Target, a heme-binding protein (possibly one domain of it): MSVTASQADTIVKRALEVGRANKLQPLTVAVLDAGGHLVAFHKEDGASIFREAIARGKAMGALGLGTDSANLAKVAADRPAFIQSAFVATGGQIIPVPGGVLIKDHSGKVIGAVGISGDVSEADEACGIAGIRTAGLSCAAIKDGRDCHLKAHL

Starting nanobody: QVQLVESGGGSVQAGGSLRLSCVASGDTSSILAMGWFRQAPGKEREGVAALFVTAGVAYYADSVKGRFTVSLDNAKNTVYLQMNSLKPEDTALYYCAAEVRRRLRVLRAENYDYWGQGTQVTVSA

This is the structural model for those sequences.
């Protein structure tokens, strides 16, 4: 089962709404299905040209390694040789900083990922989580549709 | 201008619970993030829990995850910190803070524009 186009559109729309409400720099949002294929995408005016690659890389790395890109940031700090090797092996499809969030159904099965780039990584991630919540889906930061609880990256 | 007033501190035995409140007044519509910070004697101020106001996404320090919950009541302009399973190492002066500028890291104290006076939490063994 993969995230639907309707769910992906909802995720993109809400992520962008949150970004504007928090006065973030222009965001780029990419939603991938469970196979890593792009389902929905939006790049706000003024976003720099690498934001698409970064947003997709955050989502793809999360799918490919089975964990949110925020967790990959910790792995990169603790085990840099592993992250470098995985980066090479995947052809550069890992961006190990917050902003790539696995999308799960209510059973906990991964059905896709959202990637966001444009501002500081925590803010990018918060936009994605808000989008997932609004679409009625789950992620590691959402339990039973309640507020997310994530470790801050200081 | 934003003014923050904390309340709810006090003394409690280990394993107990306390609920801190922080009432915001003034230009509250400009607030982008709210957070709780603490400072124990002889230590640096550290971030405890914070949230992006519009996103409703909360972030926690590792030392309190699973025990503390931050929440917001928009109608009362009040942020809460529910502290459960308290430990002696949670003893500190707790501060409420608000960020009105475009934001960086929500648990970084230097990113916050307005601060409350602090409320003391003491946890005895």
């Amino acid at each position: 089962m993969s995230v639907t186009a309707s769910q992906a559109d909802t995720i993109v729309k809400r992520a962008l709404e949150v970004g504007r409400a928090n006065k973030l720099q222009p965001l780029t949002v990419a939603v991938l299905d469970a196979g890593g294929h792009l389902v929905a995408f939006h790049k706000e005016d003024g976003a720099s040209i690498f934001r698409e690659a970064i947003a997709r890389g955050k989502a793809m790395g999360a799918l490919g390694l089975g964990t949110d890109s925020a967790n990959l940031a910790k792995v990169a700090a603790d085990r840099p040789a592993f992250i470098q090797s995985a980066f090479v092996a995947t052809g550069g499809q890992i961006i190990p900083v917050p902003g790539g969030v696995l999308i799960k159904d209510h059973s906990g099965k991964v059905i896709g990922a959202v990637g966001i780039s444009g501002d500081v990584s925590e803010a990018d991630e918060a936009c994605g989580i808000a989008g997932i919540r609004t679409a009625g889906l789950s992620c590691a930061a959402i339990k039973d549709g309640r507020d997310c609880h994530l470790k801050a990256h200081l | 201008q934003v003014q923050l007033v904390e309340s709810g501190g006090g003394s409690v035995q280990a394993g107990g619970s306390l609920r801190l409140s922080c009432v915001a007044s003034g230009d509250t519509s400009s607030i982008l993030a709210m957070g709780w910070f603490r400072q124990a004697p002889g230590k640096e101020r550290e971030g405890v829990a914070a949230l992006f106001v519009t996103a409703g996404v909360a972030y926690y320090a590792d030392s309190v995850k699973g025990r503390f919950t931050v929440s917001l009541d928009n109608a009362k302009n009040t942020v809460y910190l529910q502290m459960n399973s308290l430990k002696p190492e949670d003893t500190a002066l707790y501060y409420c803070a608000a960020e009105v500028r475009r934001r960086l890291r929500v648990l970084r104290a230097e990113n916050y524009d307005y601060w409350g006076q602090g409320t003391q939490v003491t946890v005895s063994a």

The site spans two helical stretches of the target, around Ala21 and from Glu122 to Ile129, along with nearby loops and the C-terminal tail. The nanobody lays CDR2 across the helices, CDR1 touches target Asn22, and CDR3 reaches the loops and tail. Numbering is sequential along each chain and follows no antibody scheme. All structures and outcomes here are predictions, with no binding measurements behind them.

Trial 1 makes Y59L, V100S and R103Y, and scores far below the starting baseline. Binder Tyr59 in CDR2 hydrogen-bonds to target Glu125 and the Glu122 backbone, which a leucine side chain cannot do. The other two replaced residues only graze the target, so the tyrosine is the likeliest loss, though the variant has no reliable pose to confirm it.

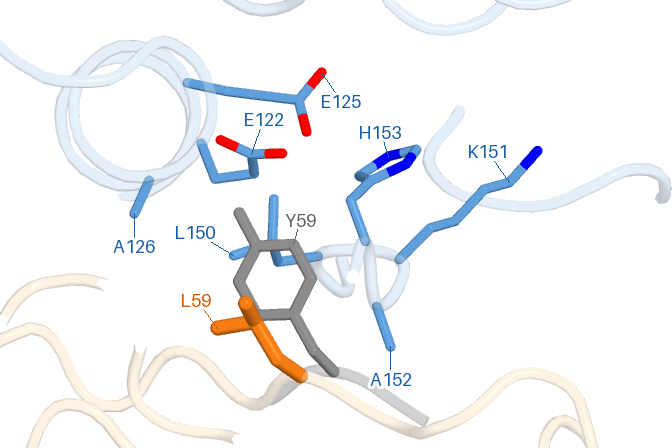
Y59L near target Glu122, Glu125 and Leu150, with the old side chain gray, the new one orange and target residues blue. Only one of the repeated predictions is pictured each time, with dashes for its possible hydrogen bonds; only those that persist from model to model count as bonds in the text.

Trial 2 pairs T54R with R102P, and predicted affinity decreases sharply. In the baseline, binder Thr54 rests on target Ala21, while binder Arg102 lies along target Lys23 to Gln25 and forms a salt bridge with Asp119. Arginine may be too bulky at 54, but the two effects cannot be separated.

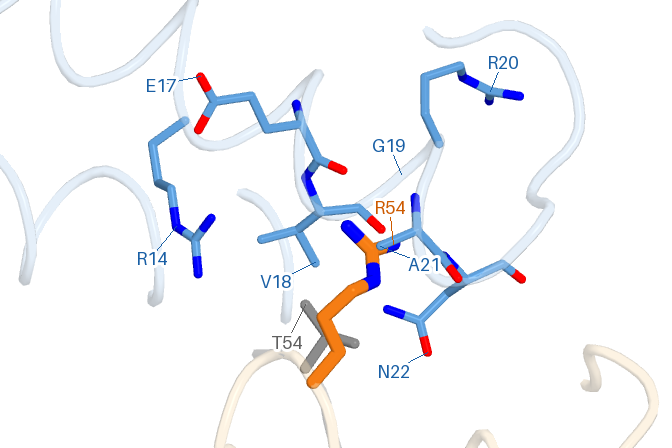
T54R overlaid on the baseline pose, beside target Arg14, Val18 and Ala21.

Trial 3, with Y59F, V106P and L107I, is strongly disfavored by the calculation. Phenylalanine keeps the ring at binder position 59 but lacks the hydrogen-bonding hydroxyl. Binder Val106 bonds through its backbone to target Glu122, an arrangement that proline, having no amide hydrogen, could disrupt. Isoleucine also reshapes the side chain facing target Ala152 and Leu154.

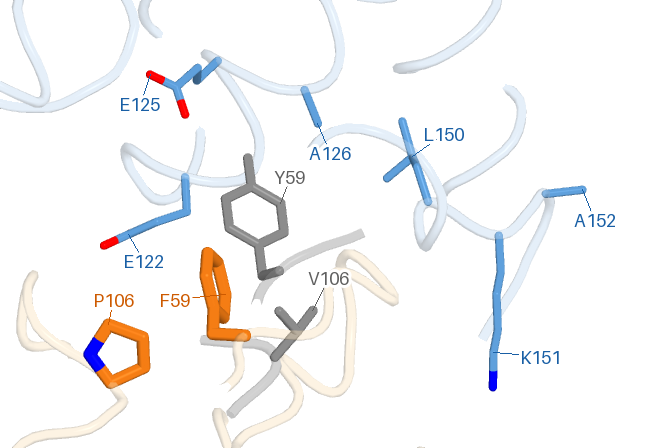
Y59F and V106P near target Glu122, Glu125 and Ala152.

In trial 4, A58G and R102P come out far behind in the prediction. Binder Ala58 only brushes target Leu150, so glycine removes little contact, although its flexibility could loosen CDR2. Proline again gives up the salt bridge to target Asp119. The contacts do not settle which substitution matters.

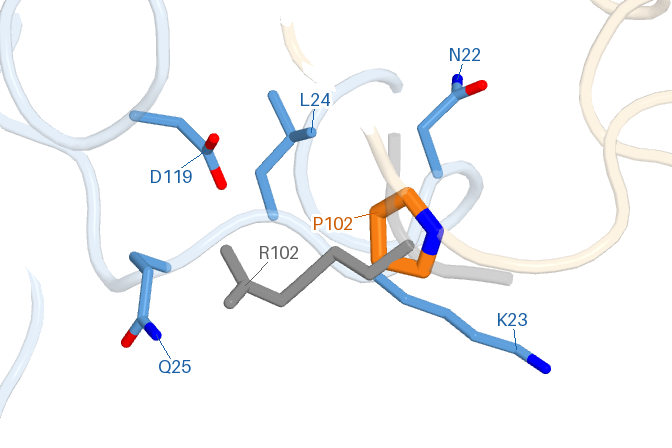
R102P overlaid on the baseline pose, near target Leu24 and Asp119.

Trial 5 introduces L107T and R108D and scores far below the baseline. Binder Leu107 and Arg108 both lean on target Leu154, and the leucine also meets target Ala152. Shorter, polar replacements probably cover this nonpolar part of the tail less well.

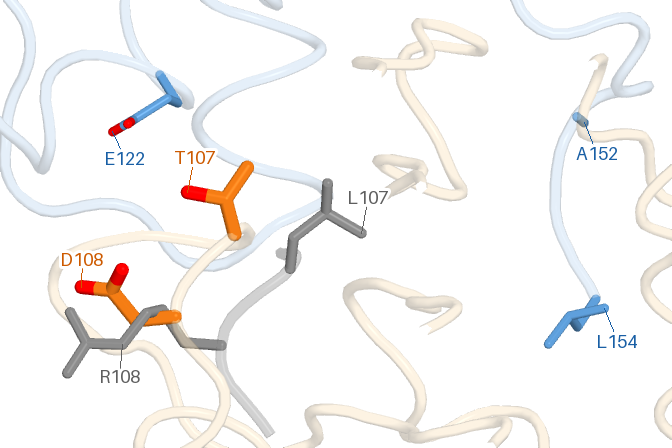
L107T and R108D beside target Ala152 and Leu154.

With L32R and Y59R in trial 6, predicted affinity decreases steeply. Binder Leu32 sits against target Asn22, and binder Tyr59 against target Glu122, Leu150 and Ala152. Arginine at 59 might seem suited to the nearby glutamates, but a flexible charged chain may be a poor substitute for a ring that holds its hydroxyl in place. Crowding at 32 is also possible.

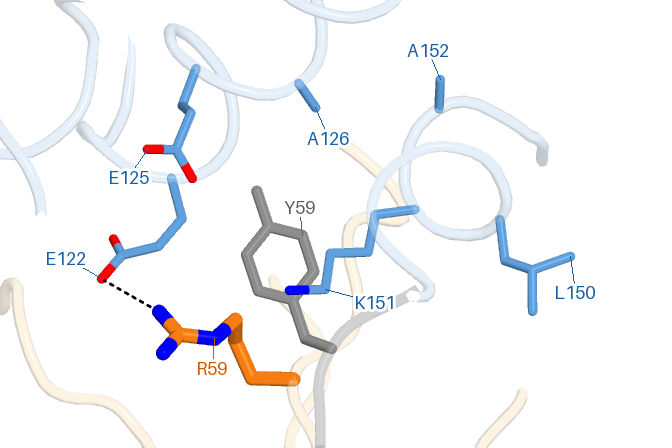
Y59R among target Glu122, Glu125 and Leu150.

Trial 7 combines R102P, L104S and E110G, all in CDR3, and comes out ahead in the prediction. Binder Pro102 trades the salt bridge for packing against target Leu24 and Asp119. Binder Ser104 only skims target Val120, where leucine had packed, and position 110 has no lasting contact before or after.

The pose also shifts. Binder Ala55 gains contact with target Ala126, binder Tyr59 leaves target Leu150 and Ala152 for Arg146, and binder Tyr60 pairs its backbone with target Gly145. R102P also appears in two disfavored variants, so the accompanying substitutions seem to matter, and none can be credited alone. All three enter the baseline.

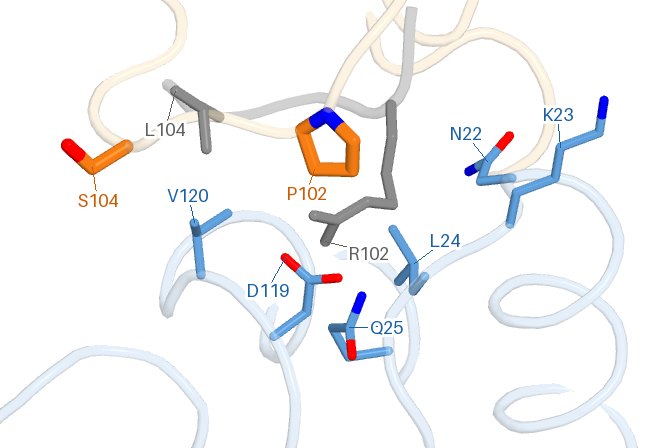
R102P and L104S near target Leu24, Asp119 and Val120.

Trial 8 makes A55G, Y59W and R105K, which the calculation strongly disfavors against the new baseline. Glycine removes the methyl group resting on target Ala126, and tryptophan replaces the hydroxyl bonded to target Glu125 with a larger ring system. Binder Arg105 bonds to target Glu122 through its backbone, which lysine could also do, so the CDR2 changes are the likelier causes.

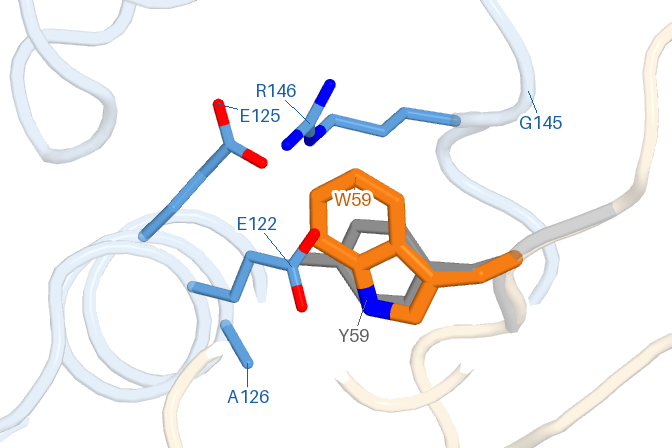
Y59W overlaid on the baseline pose, near target Glu125 and Arg146.

T54N, A55V and S104Y put trial 9 far behind in the prediction. In this baseline, binder Thr54 touches target Val18 and hydrogen-bonds to Asn22, while binder Ala55 lies on target Ala126. These close fits against the helices may leave little room for different shapes. Tyrosine at 104 also adds considerable bulk near target Val120.

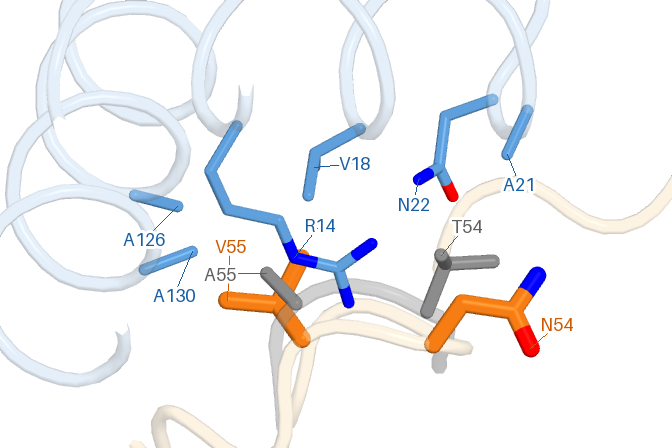
A55V and T54N facing target Val18, Asn22 and Ala126.

Trial 10 tests L32Y, G56S and Y59L and scores far below the baseline. Leucine at 59 again cannot supply the hydrogen bond to target Glu125. A large ring beside target Asn22, or reduced backbone freedom at binder position 56, could add to the cost, but the variant cannot be placed with confidence.

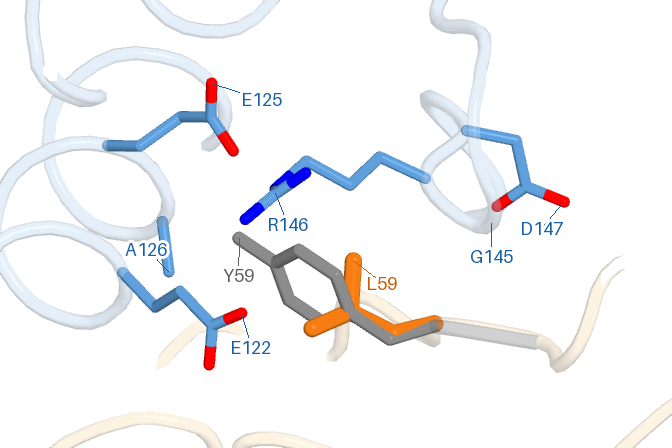
Y59L overlaid on the baseline pose, near target Glu122, Glu125 and Arg146.

In trial 11, L32N and F52Y increase predicted affinity by a large margin. Binder Asn32 hydrogen-bonds to target Asn22, where leucine only packed. Binder Tyr52 keeps the ring contacts with target Glu122, Ala123 and Ala126 and adds a hydrogen bond to Glu122. Each gives a polar target residue a partner with little change in size, a plausible source of the gain, though neither is tested alone.

The pose moves again. Binder Gly56 and Ala58 form backbone-to-backbone hydrogen bonds with target Cys148 and Arg146, respectively, and binder Leu51 settles against that cysteine. The backbone bonds from binder Tyr60 to target Gly145 and from binder Arg105 to target Glu122 are lost. Both substitutions are carried forward.

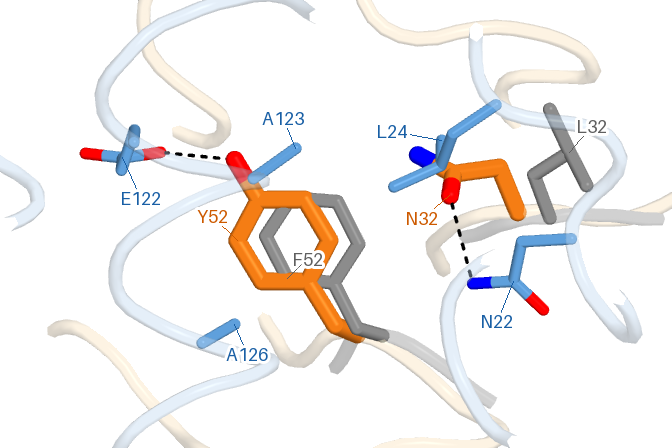
F52Y and L32N with target Asn22, Glu122, Ala123 and Ala126.

Trial 12 applies V53Q, G56L and A58Q and is heavily disfavored by the calculation. Binder Val53 has no persistent target contact, but Gly56 and Ala58 now pair with the target's backbone. Larger side chains could obstruct that close approach or alter the conformation of CDR2.

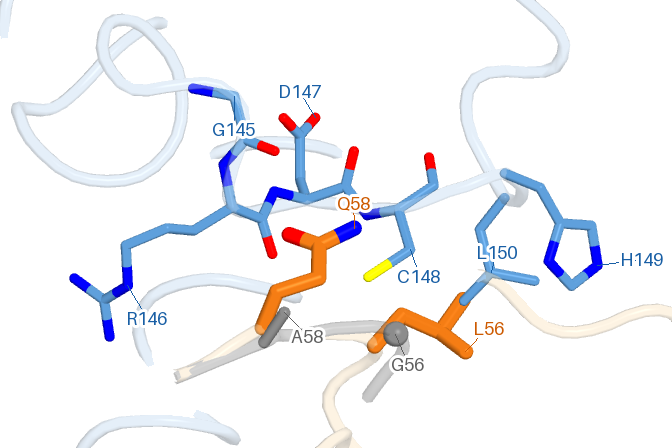
A58Q and G56L overlaid on the baseline pose, along target Arg146 to Cys148.

Trial 13, Y59V with P102V, comes out far behind in the prediction. Binder Tyr59 now hydrogen-bonds to both Glu125 and Arg146 of the target, and valine's side chain can bond to neither. Binder Pro102 nestles among target Leu24, Val120 and Ala123. Valine there stays nonpolar but gives up the ring that may hold CDR3 in shape.

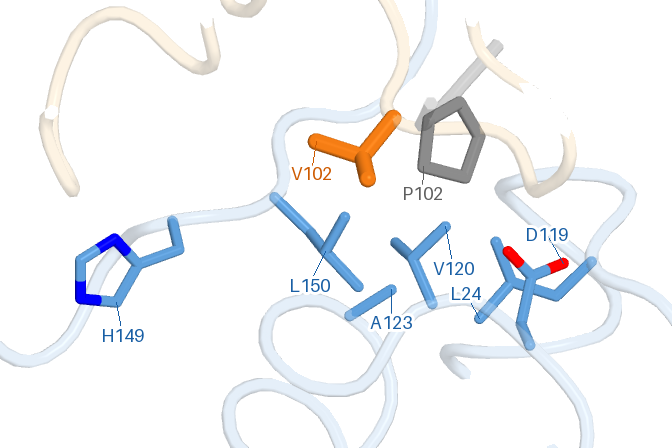
P102V beside target Leu24, Val120 and Ala123.

For A55F and Y59V in trial 14, predicted affinity decreases greatly. The tyrosine's hydrogen bonds are again forfeited, and phenylalanine puts a large ring where a methyl group already reaches target Ala126. Either change could account for the result.

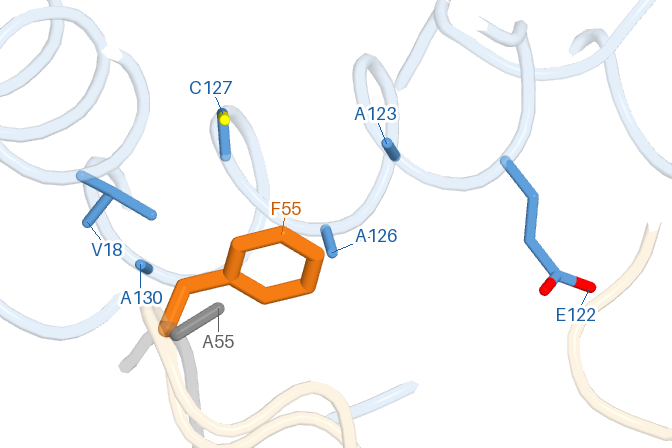
A55F overlaid on the baseline pose, near target Val18, Ala126 and Ala130.

Trial 15 joins T54R and A58G and scores far below the baseline. Binder Thr54 fits against target Val18 and Ala21 while bonding to Asn22, a spot probably too tight for arginine. Glycine at 58 can in principle keep the backbone bonds to target Arg146, but it offers less packing and more flexibility.

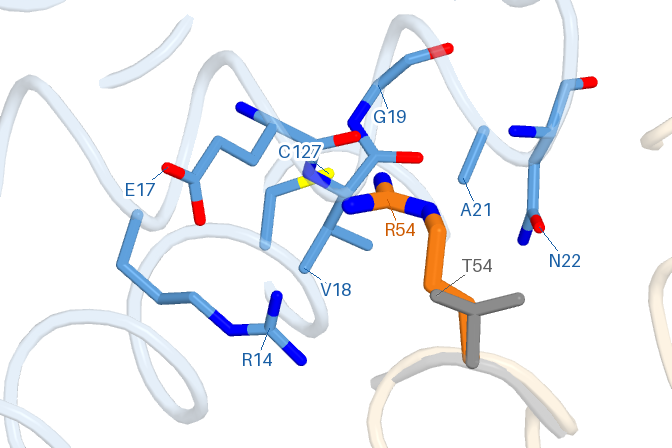
T54R overlaid on the baseline pose, facing target Val18, Ala21 and Asn22.

Trial 16 makes T54A and A58T, and the calculation strongly disfavors the pair. Alanine at 54 lacks the hydroxyl to bond with target Asn22 and offers less surface to Val18. Threonine at 58 branches close to the backbone and may disturb the pairing with target Arg146.

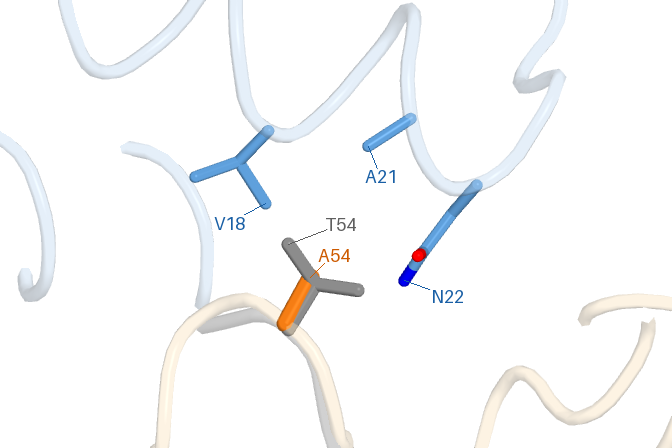
T54A overlaid on the baseline pose, with target Val18, Ala21 and Asn22.

In trial 17, N32Q and T54S fall far behind in the prediction. Both binder positions hydrogen-bond to target Asn22 in the baseline, and both replacements keep the same polar group. However, glutamine is one carbon longer, and serine lacks threonine's methyl. This suggests that reach and packing matter here as well as polarity.

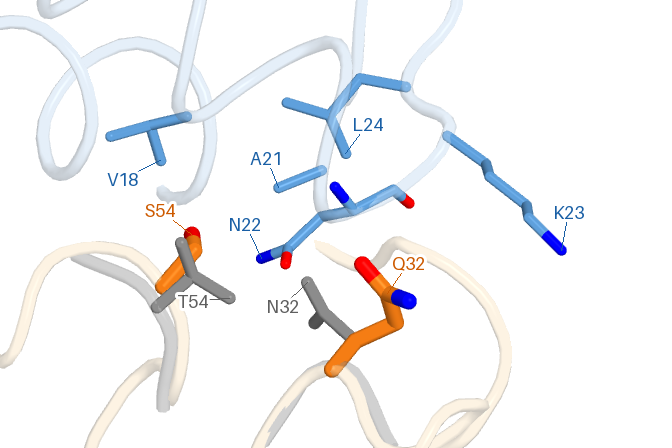
T54S and N32Q around target Val18, Ala21 and Asn22.

The best design overall is the one from trial 11, which carries L32N, F52Y, R102P, L104S and E110G. It scores far above the starting nanobody, and its interface is predicted with confidence.

Final sequence: QVQLVESGGGSVQAGGSLRLSCVASGDTSSINAMGWFRQAPGKEREGVAALYVTAGVAYYADSVKGRFTVSLDNAKNTVYLQMNSLKPEDTALYYCAAEVRPRSRVLRAGNYDYWGQGTQVTVSA

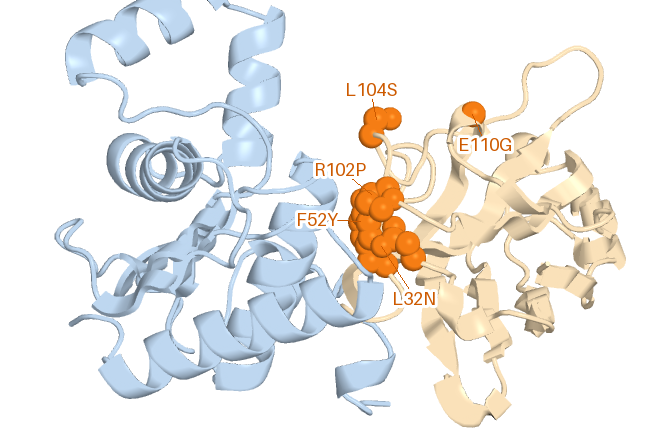
The whole final complex, with the target pale blue, the binder pale orange and side chains that differ from the start as orange spheres.

For this target, the predictions favor an interface carried mainly by CDR2. Tyrosines at binder positions 52 and 59 combine ring packing with hydrogen bonds to target Glu122, Glu125 and Arg146. Compact polar residues, binder Asn32 and Thr54, share target Asn22. Small nonpolar binder Ala55 and Val57 cover the target helix around Ala126, while binder Gly56 and Ala58 pair with the backbone of the target's tail. In CDR3, Pro102 fills the patch formed by target Leu24, Val120 and Ala123, and the binder's Val106 backbone bonds to target Glu122.

The predictions disfavor variants that replace binder Tyr59 or Thr54, or that change the small residues at 55, 56 and 58, even conservatively. Because every trial changes several residues together, these preferences are inferred from combinations, with the most consistent support at positions 54 and 59.